# Editing a nanobody against a DUF1844 domain-containing protein

The target was a DUF1844 domain-containing protein from an Omnitrophica bacterium.

Target sequence, possibly a single domain: MMDQENQKKVDENWKNQVNKEKKESVDSNDVYHQPTFSIFLSSLGMQAMIAMGKLENPLTKKSETNFEQARFLIDTLGVIEQKTRNNLNPEEKTLLEEYLYNLRMMYIELKKSTND

Starting nanobody, numbered sequentially along the chain: QVQLVESGGGLVRTGGSLRLSCAASGSKFIFLIHKWYRQAPGLQREWIATINILYPPSYASSVEGRFTGSRENEETVYLYLNNLEPEDTAVYYCEVFDLRSLKDYWGQGTQVTVSS

Predicted structure:
Amino acid sequence: MMDQENQKKVDENWKNQVNKEKKESVDSNDVYHQPTFSIFLSSLGMQAMIAMGKLENPLTKKSETNFEQARFLIDTLGVIEQKTRNNLNPEEKTLLEEYLYNLRMMYIELKKSTND
Amino acid sequence: QVQLVESGGGLVRTGGSLRLSCAASGSKFIFLIHKWYRQAPGLQREWIATINILYPPSYASSVEGRFTGSRENEETVYLYLNNLEPEDTAVYYCEVFDLRSLKDYWGQGTQVTVSS
Repeated sequence: MMDQENQKKVDENWKNQVNKEKKESVDSNDVYHQPTFSIFLSSLGMQAMIAMGKLENPLTKKSETNFEQARFLIDTLGVIEQKTRNNLNPEEKTLLEEYLYNLRMMYIELKKSTND
Repeated sequence: QVQLVESGGGLVRTGGSLRLSCAASGSKFIFLIHKWYRQAPGLQREWIATINILYPPSYASSVEGRFTGSRENEETVYLYLNNLEPEDTAVYYCEVFDLRSLKDYWGQGTQVTVSS
């Protein structure tokens, strides 16, 4: 059985560290968005879109394509779908299914355009 | 489908400030990438900022340090224009890319005029 007192200390230290970082933020007007499953999915989809050249890379500010990476990221979303079956609420399930469909279709359409 | 409402433009003196807003509805905020562009008379449209939930905001070098993007609620992205110069006079556009539907949406633009 996990030591509840030590777990509480770690949880409190984490909370204090996050609060300290929020107070030190220069941009105090921004709303912090708690990570959710939907935000996690958005991050992978965004990376896939960057790899397909549909969004600029935020670090380089340029559009570049890497279809191998795009396929890997889309396939990773597929693995997530398999591993989360029967553990998603209806909204999350519908969202993941629609997102996979849209990303897979875009990949296919772009590959046809490149003759590869 | 995303619907956009832009506002906040106007006439301001050199050194002044304005707050532009881009309210988007019809999709969840977590799927939206907001970009700001501007177009001065006789010039090409210029990208100036990208705001999203996953990465820190990014800015064109011409406005970095003076303009700040902010996500203050789940419906509206703001662009704070500070230390305005006459060269900042332009029509400012909000573009929203929806990561779920993979579609772009554009606002009609809002005029910013900076007087001496």

All structures and binding outcomes described here were computed predictions, not measurements.

## Trial 1

The binder's CDR2 was edited from N to S at position 52, where asparagine had only grazed target M46. In a word, the predicted effect was neutral, and the starting design was retained. The variant could not be placed reliably on the target, so its contacts remained unknown.

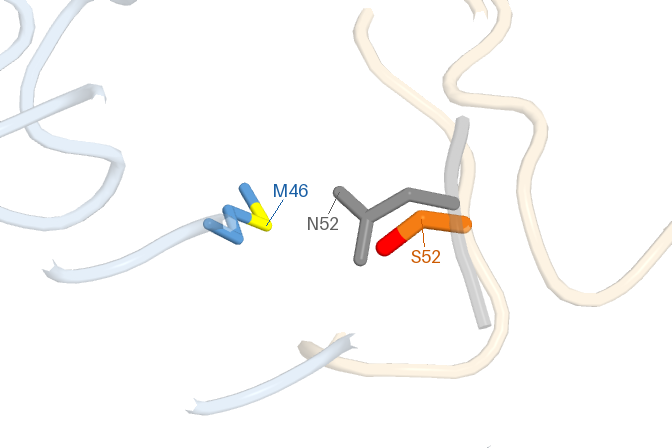
N to S at position 52, with the old side chain in gray, the new one in orange and target M46 in blue. Each close-up shows one of several predicted models, with close polar atoms joined by dashes; the description keeps to bonds found in a majority of the models.

## Trial 2

The edits were I to P at position 33 in CDR1 and L to P at position 99 in CDR3. Both original residues had rested on target M46, and the isoleucine also on target L55. Predicted binding went down relative to the starting design, and the edits were dropped. No dependable pose emerged, although either proline might have distorted its loop.

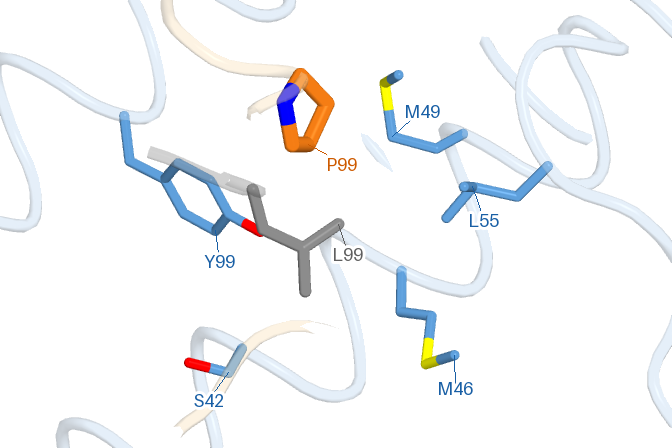
L to P at position 99, overlaid on the earlier design's pose, with target M46, M49 and Y99.

## Trial 3

CDR3 received F to K at position 97 and R to Y at position 100. The phenylalanine had contacted target M49 and L55. The arginine had engaged target L95, E98 through a salt bridge, and N102 through a backbone hydrogen bond. Predicted affinity was similar to that of the starting design, which was kept.

The pose shifted, leaving the lysine on target L55 and the tyrosine on target E98. New contacts, including binder L32 against target S42 and M46, may have offset the losses.

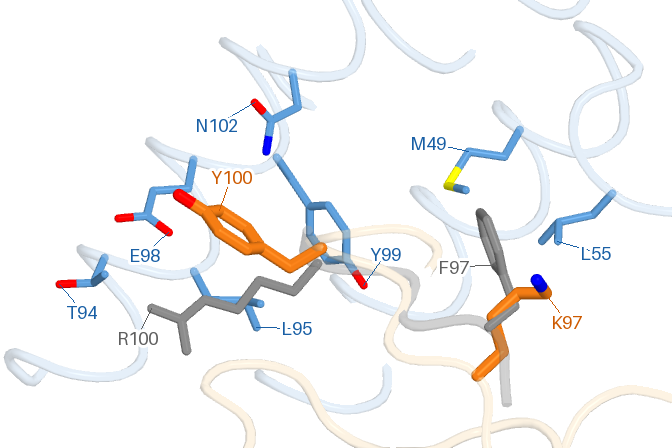
R to Y at position 100 and F to K at position 97, with target M49, L55, L95, E98 and N102.

## Trial 4

The edit was I to T at position 53, a CDR2 residue that had lain against target H33 and I39. The variant was modelled as a binder roughly equivalent to the starting design and was not adopted. Threonine made no stable target contact, suggesting that the isoleucine's packing had contributed little here.

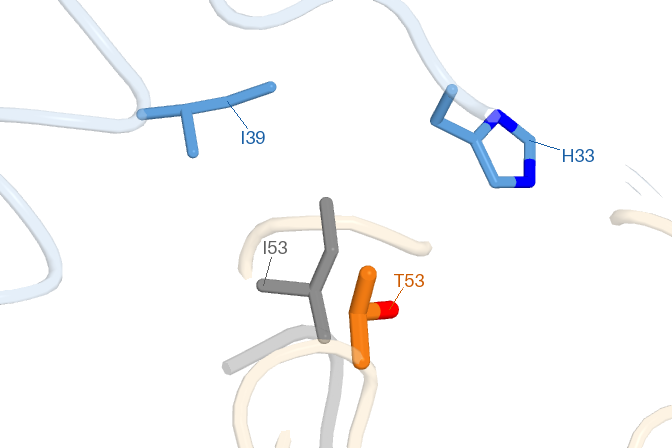
I to T at position 53, with target H33 and I39.

## Trial 5

L to F at position 54 in CDR2 was paired with S to T at position 101 in CDR3. The leucine had contacted target S43 and M46, while the serine had brushed target N102. In short, predicted binding was far better, and this became the best design so far.

Binder F54 spanned target I39, S42, S43 and M46, whereas binder T101 made no stable contact. Binder E64 also gained a salt bridge to target K61. The aromatic ring plausibly covered more of the helix face, although neither edit was tested alone.

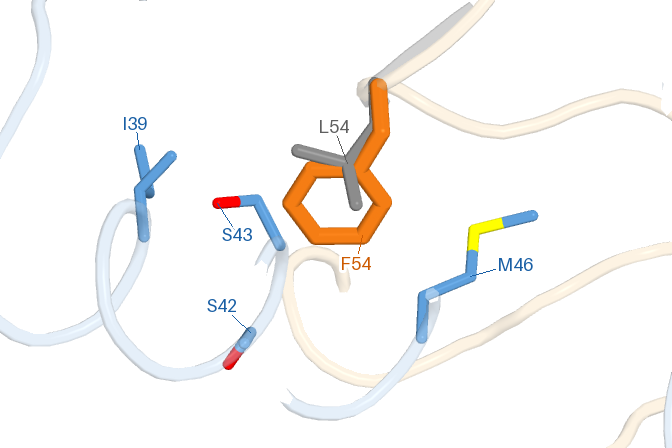
L to F at position 54, with target I39, S42, S43 and M46.

## Trial 6

The edits were I to V at position 33 in CDR1 and S to T at position 58 in CDR2. The isoleucine had rested on target M46, and the serine had scarcely reached target P58. Predicted binding went up against the best design so far, and both edits were carried forward.

Valine contacted target M46 and L55, threonine settled against target P58, and binder T50 gained a hydrogen bond to target E56. Together, the edits may have improved the fit against this target loop.

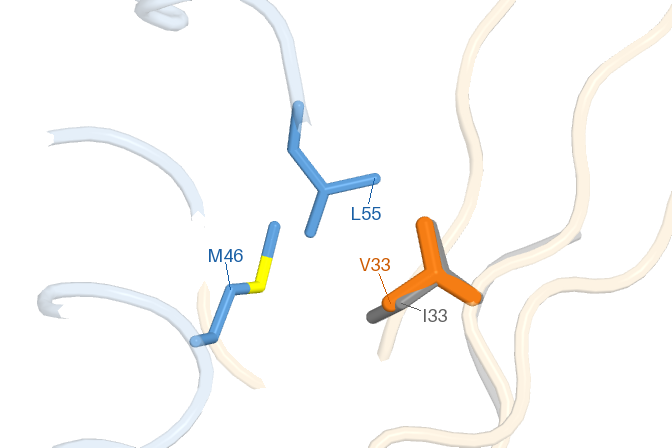
I to V at position 33, with target M46 and L55.

## Trial 7

N to S at position 52 was tried again, now with the asparagine packed against target M46. Predicted affinity was lower than for the best design so far, and asparagine stayed. Serine still contacted target M46, but binder L99 lost target Y99. The contrast with trial 1 suggested that this position mattered more once its surroundings had changed.

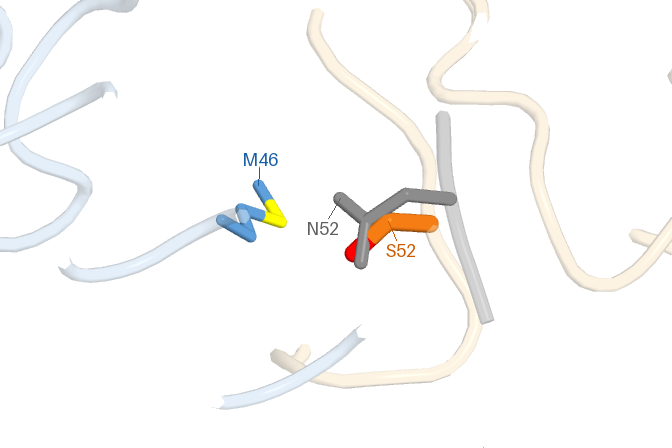
N to S at position 52, with target M46.

## Trial 8

I to P at position 30 in CDR1 was combined with N to S at position 52. The isoleucine had contacted target S38 and I39, and the asparagine target M46. The variant was modelled as a severely compromised binder and was discarded. Both positions kept their partners, and binder L99 again lost target Y99, so the contacts did not explain the size of the decline.

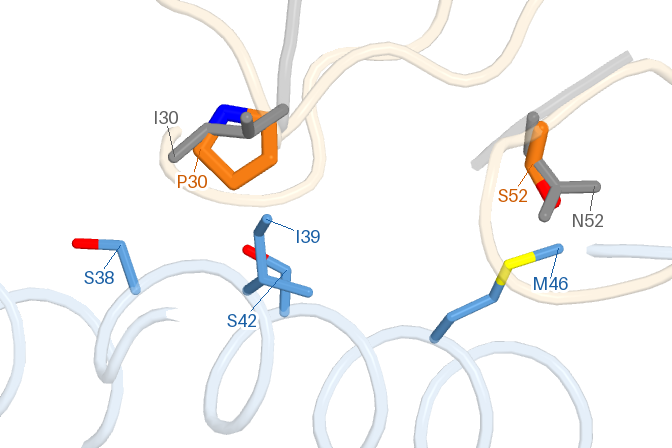
I to P at position 30 and N to S at position 52, with target S38, I39, S42 and M46.

## Trial 9

The edits were K to I at position 28 in CDR1 and I to L at position 53 in CDR2. Binder K28 had formed a salt bridge with target E91, and binder I53 had contacted target H33 and I39. Put briefly, the prediction was far worse, and neither edit was kept.

Binder I28 touched target E91 without pairing its charge, and binder L53 only grazed target I39. Binder F29 and F31 also lost their respective contacts with target H33 and L95. Since position 53 had tolerated threonine, disruption of CDR1 was a plausible but unproven cause.

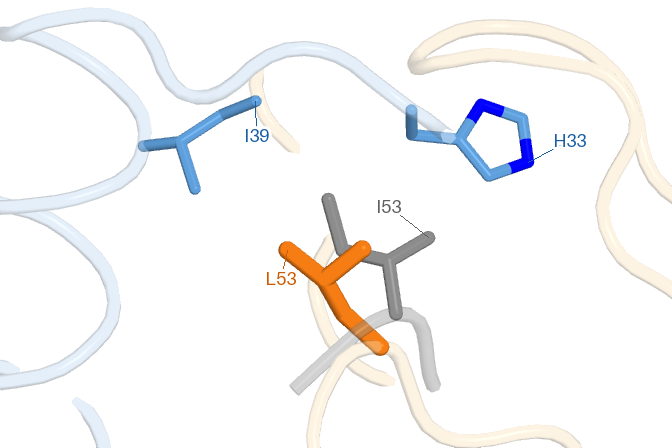
I to L at position 53, with target H33 and I39.

## Trial 10

I to P at position 30 was made alone, replacing the side chain that had rested on target S38 and I39. Predicted binding fell sharply from the best design so far, and isoleucine was retained. Proline contacted only target I39, and binder T50 lost its hydrogen bond to target E56. Proline's constrained backbone probably suited this part of CDR1 poorly, consistent with trial 8.

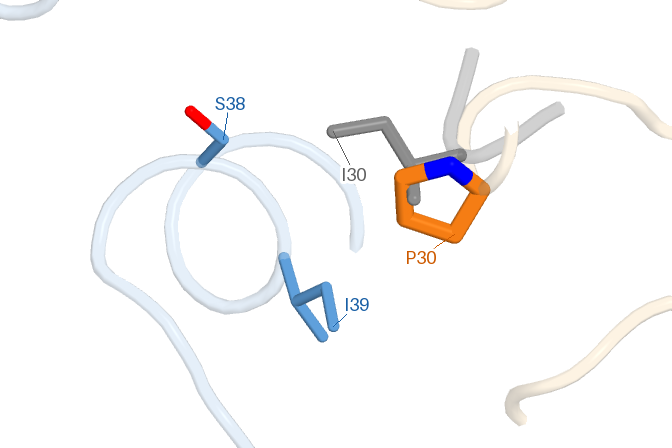
I to P at position 30, with target S38 and I39.

## Trial 11

CDR3 was edited from L to G at position 102, where leucine had contacted target M49, N102 and M106. Predicted affinity was higher, and the variant became the best design so far.

Glycine only skimmed target M49 and M106, but binder R100 gained packing against target E98 and Y99. Less bulk or greater backbone freedom may have let CDR3 sit more closely along that helix.

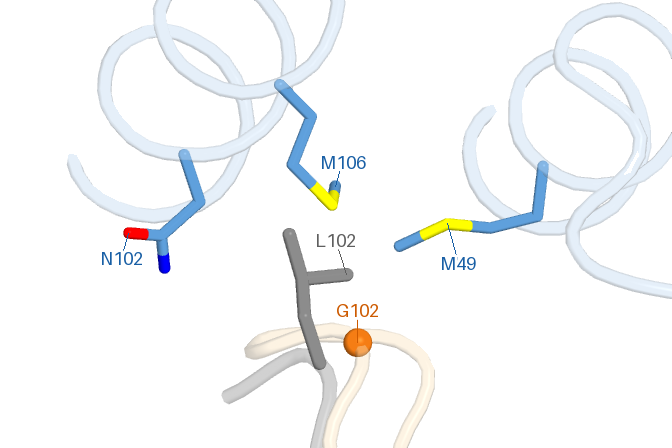
L to G at position 102, with target M49, N102 and M106.

## Trial 12

Y to L at position 55 in CDR2 accompanied R to Q at position 100 in CDR3. The tyrosine had contacted target M46 and P58. The arginine had lain along target L95, E98 and Y99, with its salt bridge and backbone hydrogen bond intact. The variant was predicted to behave as a much weaker binder and was rejected.

Leucine retained only target P58, and glutamine only the backbone hydrogen bond to target N102. Lost packing at either site, or the missing charge pair, could have been responsible.

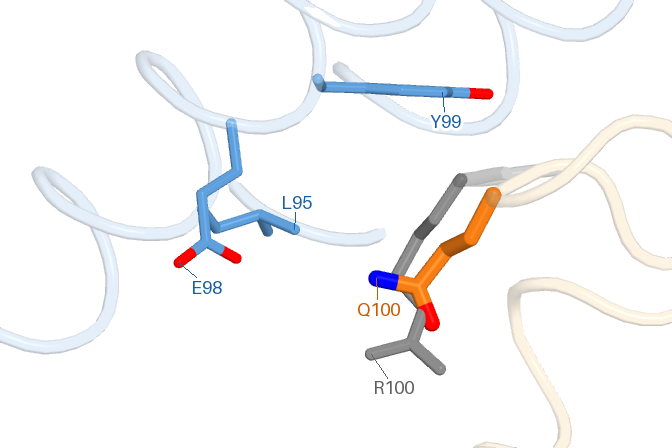
R to Q at position 100, with target L95, E98 and Y99.

## Trial 13

The edits were F to P at position 31 in CDR1 and K to E at position 103 in CDR3. The phenylalanine had rested on target L95, while the lysine had no stable partner on the target. In sum, predicted binding was far worse, and both edits were dropped.

Neither new residue held a target contact, and binder F29 and I30 lost their packing on target H33, S38 and I39. This pointed to a distorted CDR1, although the charge reversal could also have contributed.

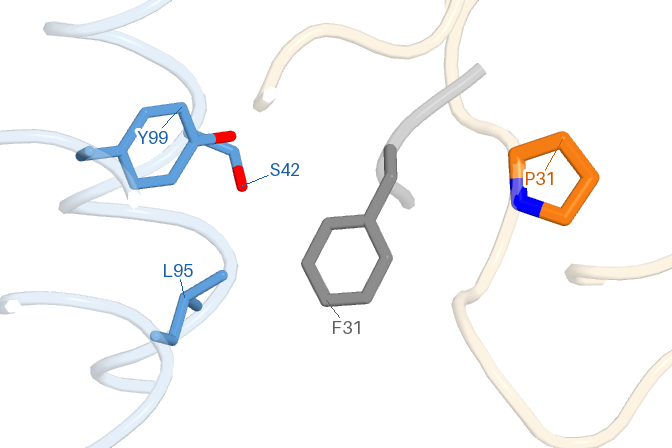
F to P at position 31, with target S42, L95 and Y99.

## Trial 14

CDR3 received F to V at position 97 and L to W at position 99. The phenylalanine had contacted target M49, K54 and L55, and the leucine target M46 and Y99. Predicted binding went down, leaving the best design so far unchanged.

Tryptophan spread across target S42, G45, M46, M49 and Y99, but valine hardly reached target L55, and binder F29 and I30 lost contacts. The larger ring's added coverage apparently did not compensate for these losses.

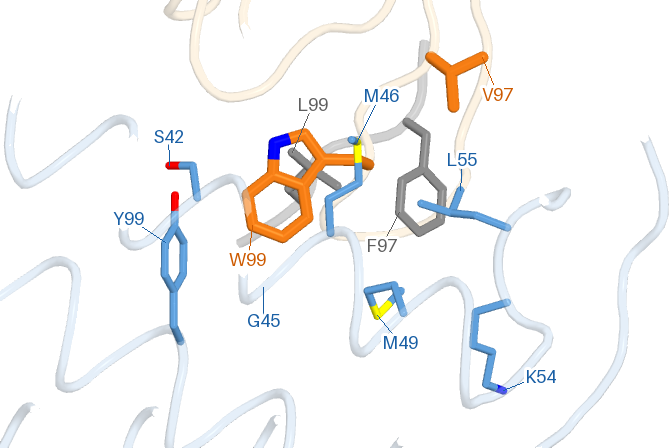
L to W at position 99 and F to V at position 97, with target M46, M49, L55 and Y99.

## Trial 15

CDR2 received F to M at position 54 and T to Q at position 58. The phenylalanine had covered target I39, S42, S43 and M46, and the threonine target P58. Predicted affinity was far lower than for the best design so far, and the variant was discarded.

Glutamine kept target P58, but methionine reached only target S43 and M46, as the original leucine had. Binder V33 lost its packing, and binder K35 its salt bridge to target E56. This supported a preference for the aromatic ring without isolating it.

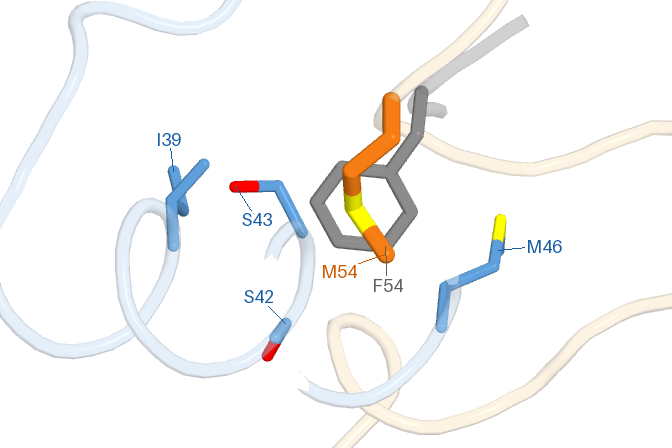
F to M at position 54, with target I39, S42, S43 and M46.

## Trial 16

The edits were F to Q at position 31 in CDR1 and T to A at position 101 in CDR3. The phenylalanine had contacted target L95, and the threonine had lightly touched target E98, N102 and M106. The variant was modelled as a greatly weakened binder and was not kept.

Glutamine found no stable contact, alanine brushed target N102, and the pose shifted, moving binder F29 from target H33 to target S38, E91 and L95. As in trial 13, the lost ring may have been needed to position CDR1.

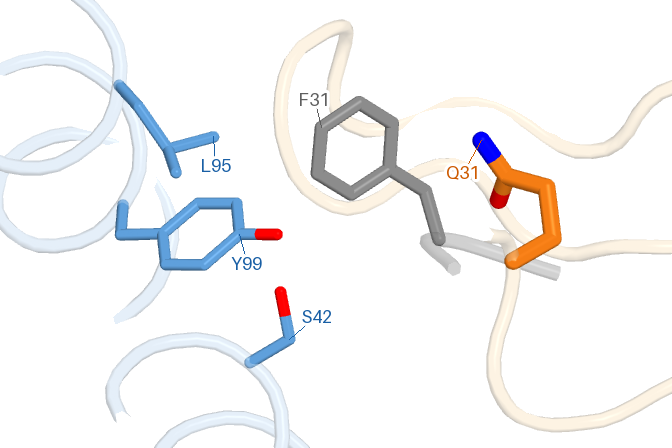
F to Q at position 31, with target S42, L95 and Y99.

## Trial 17

The edit was G to R at position 102, where the CDR3 glycine had skimmed target M49 and M106. Simply put, the prediction was far worse, and glycine stayed. Arginine contacted target M49, N102 and M106, as leucine once had, while binder R100 lost its packing on target E98 and Y99. This mirrored trial 11, suggesting that bulk here displaced more useful contacts.

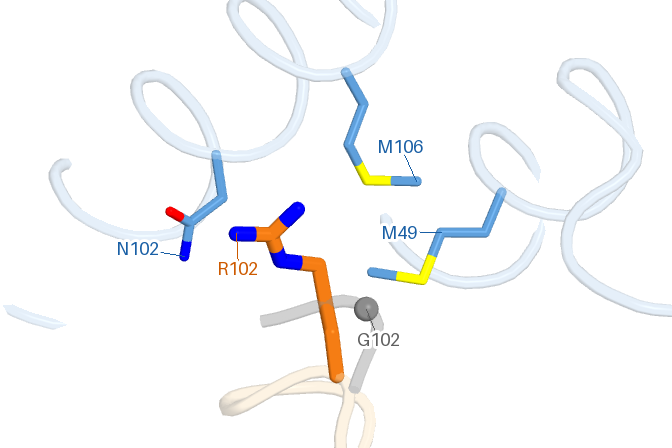
G to R at position 102, with target M49, N102 and M106.

## Trial 18

R to N at position 100 was made alone. This CDR3 arginine had packed along target L95, E98 and Y99, paired with the glutamate's charge and made a backbone hydrogen bond to target N102. Predicted binding dropped steeply from the best design so far, and arginine was retained.

Asparagine made only a hydrogen bond to target N102. Like glutamine, it probably lacked the reach and charge for this site. Tyrosine had been tolerated in trial 3, but in an earlier design with a second edit and a shifted pose.

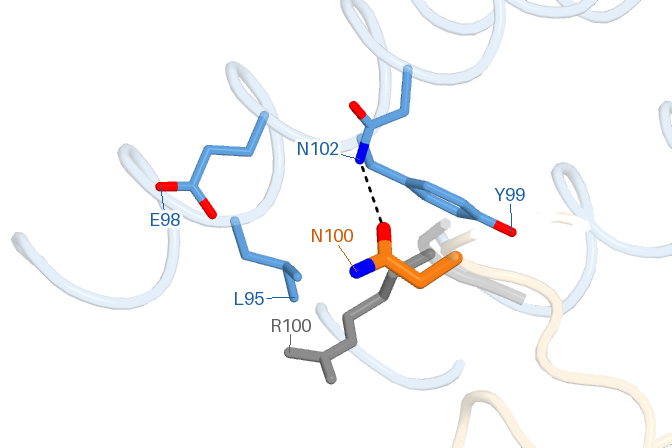
R to N at position 100, with target L95, E98, Y99 and N102.

## Trial 19

The edits were I to M at position 30 in CDR1 and Y to Q at position 59 in CDR2. The isoleucine had contacted target S38 and I39, and the tyrosine had made a backbone hydrogen bond to target K61. Predicted affinity was similar, so the best design so far stood.

Methionine contacted target I39 and S42, with a backbone hydrogen bond to the latter, and glutamine preserved the bond to target K61. Both replacements seemed able to fill the earlier roles.

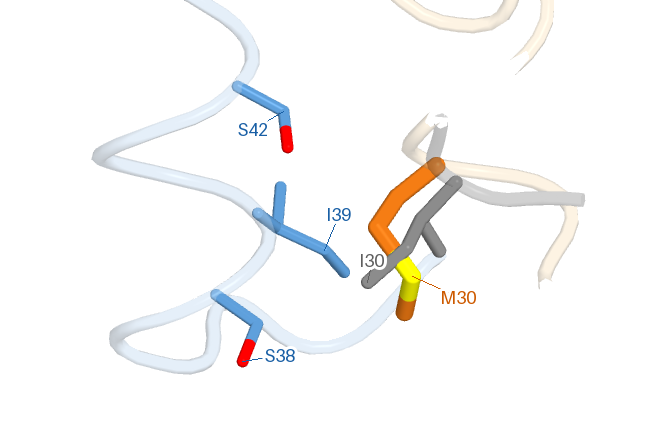
I to M at position 30, with target S38, I39 and S42.

## The best design and what the predictions favored

The best design came from trial 11 and was predicted to bind far better than the starting nanobody. It carried V33, F54, T58, T101 and G102.

Final sequence: QVQLVESGGGLVRTGGSLRLSCAASGSKFIFLVHKWYRQAPGLQREWIATINIFYPPTYASSVEGRFTGSRENEETVYLYLNNLEPEDTAVYYCEVFDLRTGKDYWGQGTQVTVSS

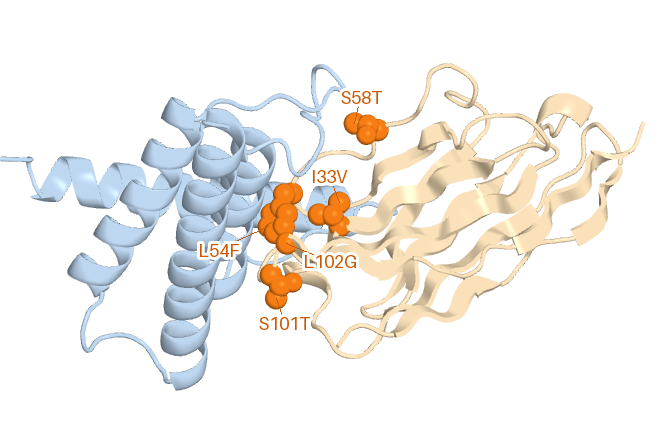
The final complex, with the target in pale blue, the binder in pale orange and side chains that differ from the start as orange spheres.

The predictions favored hydrophobic coverage around target M46, supplied by binder V33, F54, Y55 and L99, with an aromatic ring at position 54 spanning the helix face. Binder F97 and T58 extended this coverage to target L55 and P58, respectively. In CDR1, the favored arrangement placed a nonpolar side chain at position 30 against target I39 and phenylalanine at position 31 against target L95. Most of these preferences were inferred from paired edits.

Single edits gave clearer support to a long, positive arginine at binder position 100 beside target E98, glycine at position 102 and, in the improved design, asparagine at position 52. The predictions argued against proline in the contacting part of CDR1, shorter neutral amides at position 100 and bulky side chains at position 102, even when that bulk added target contacts of its own.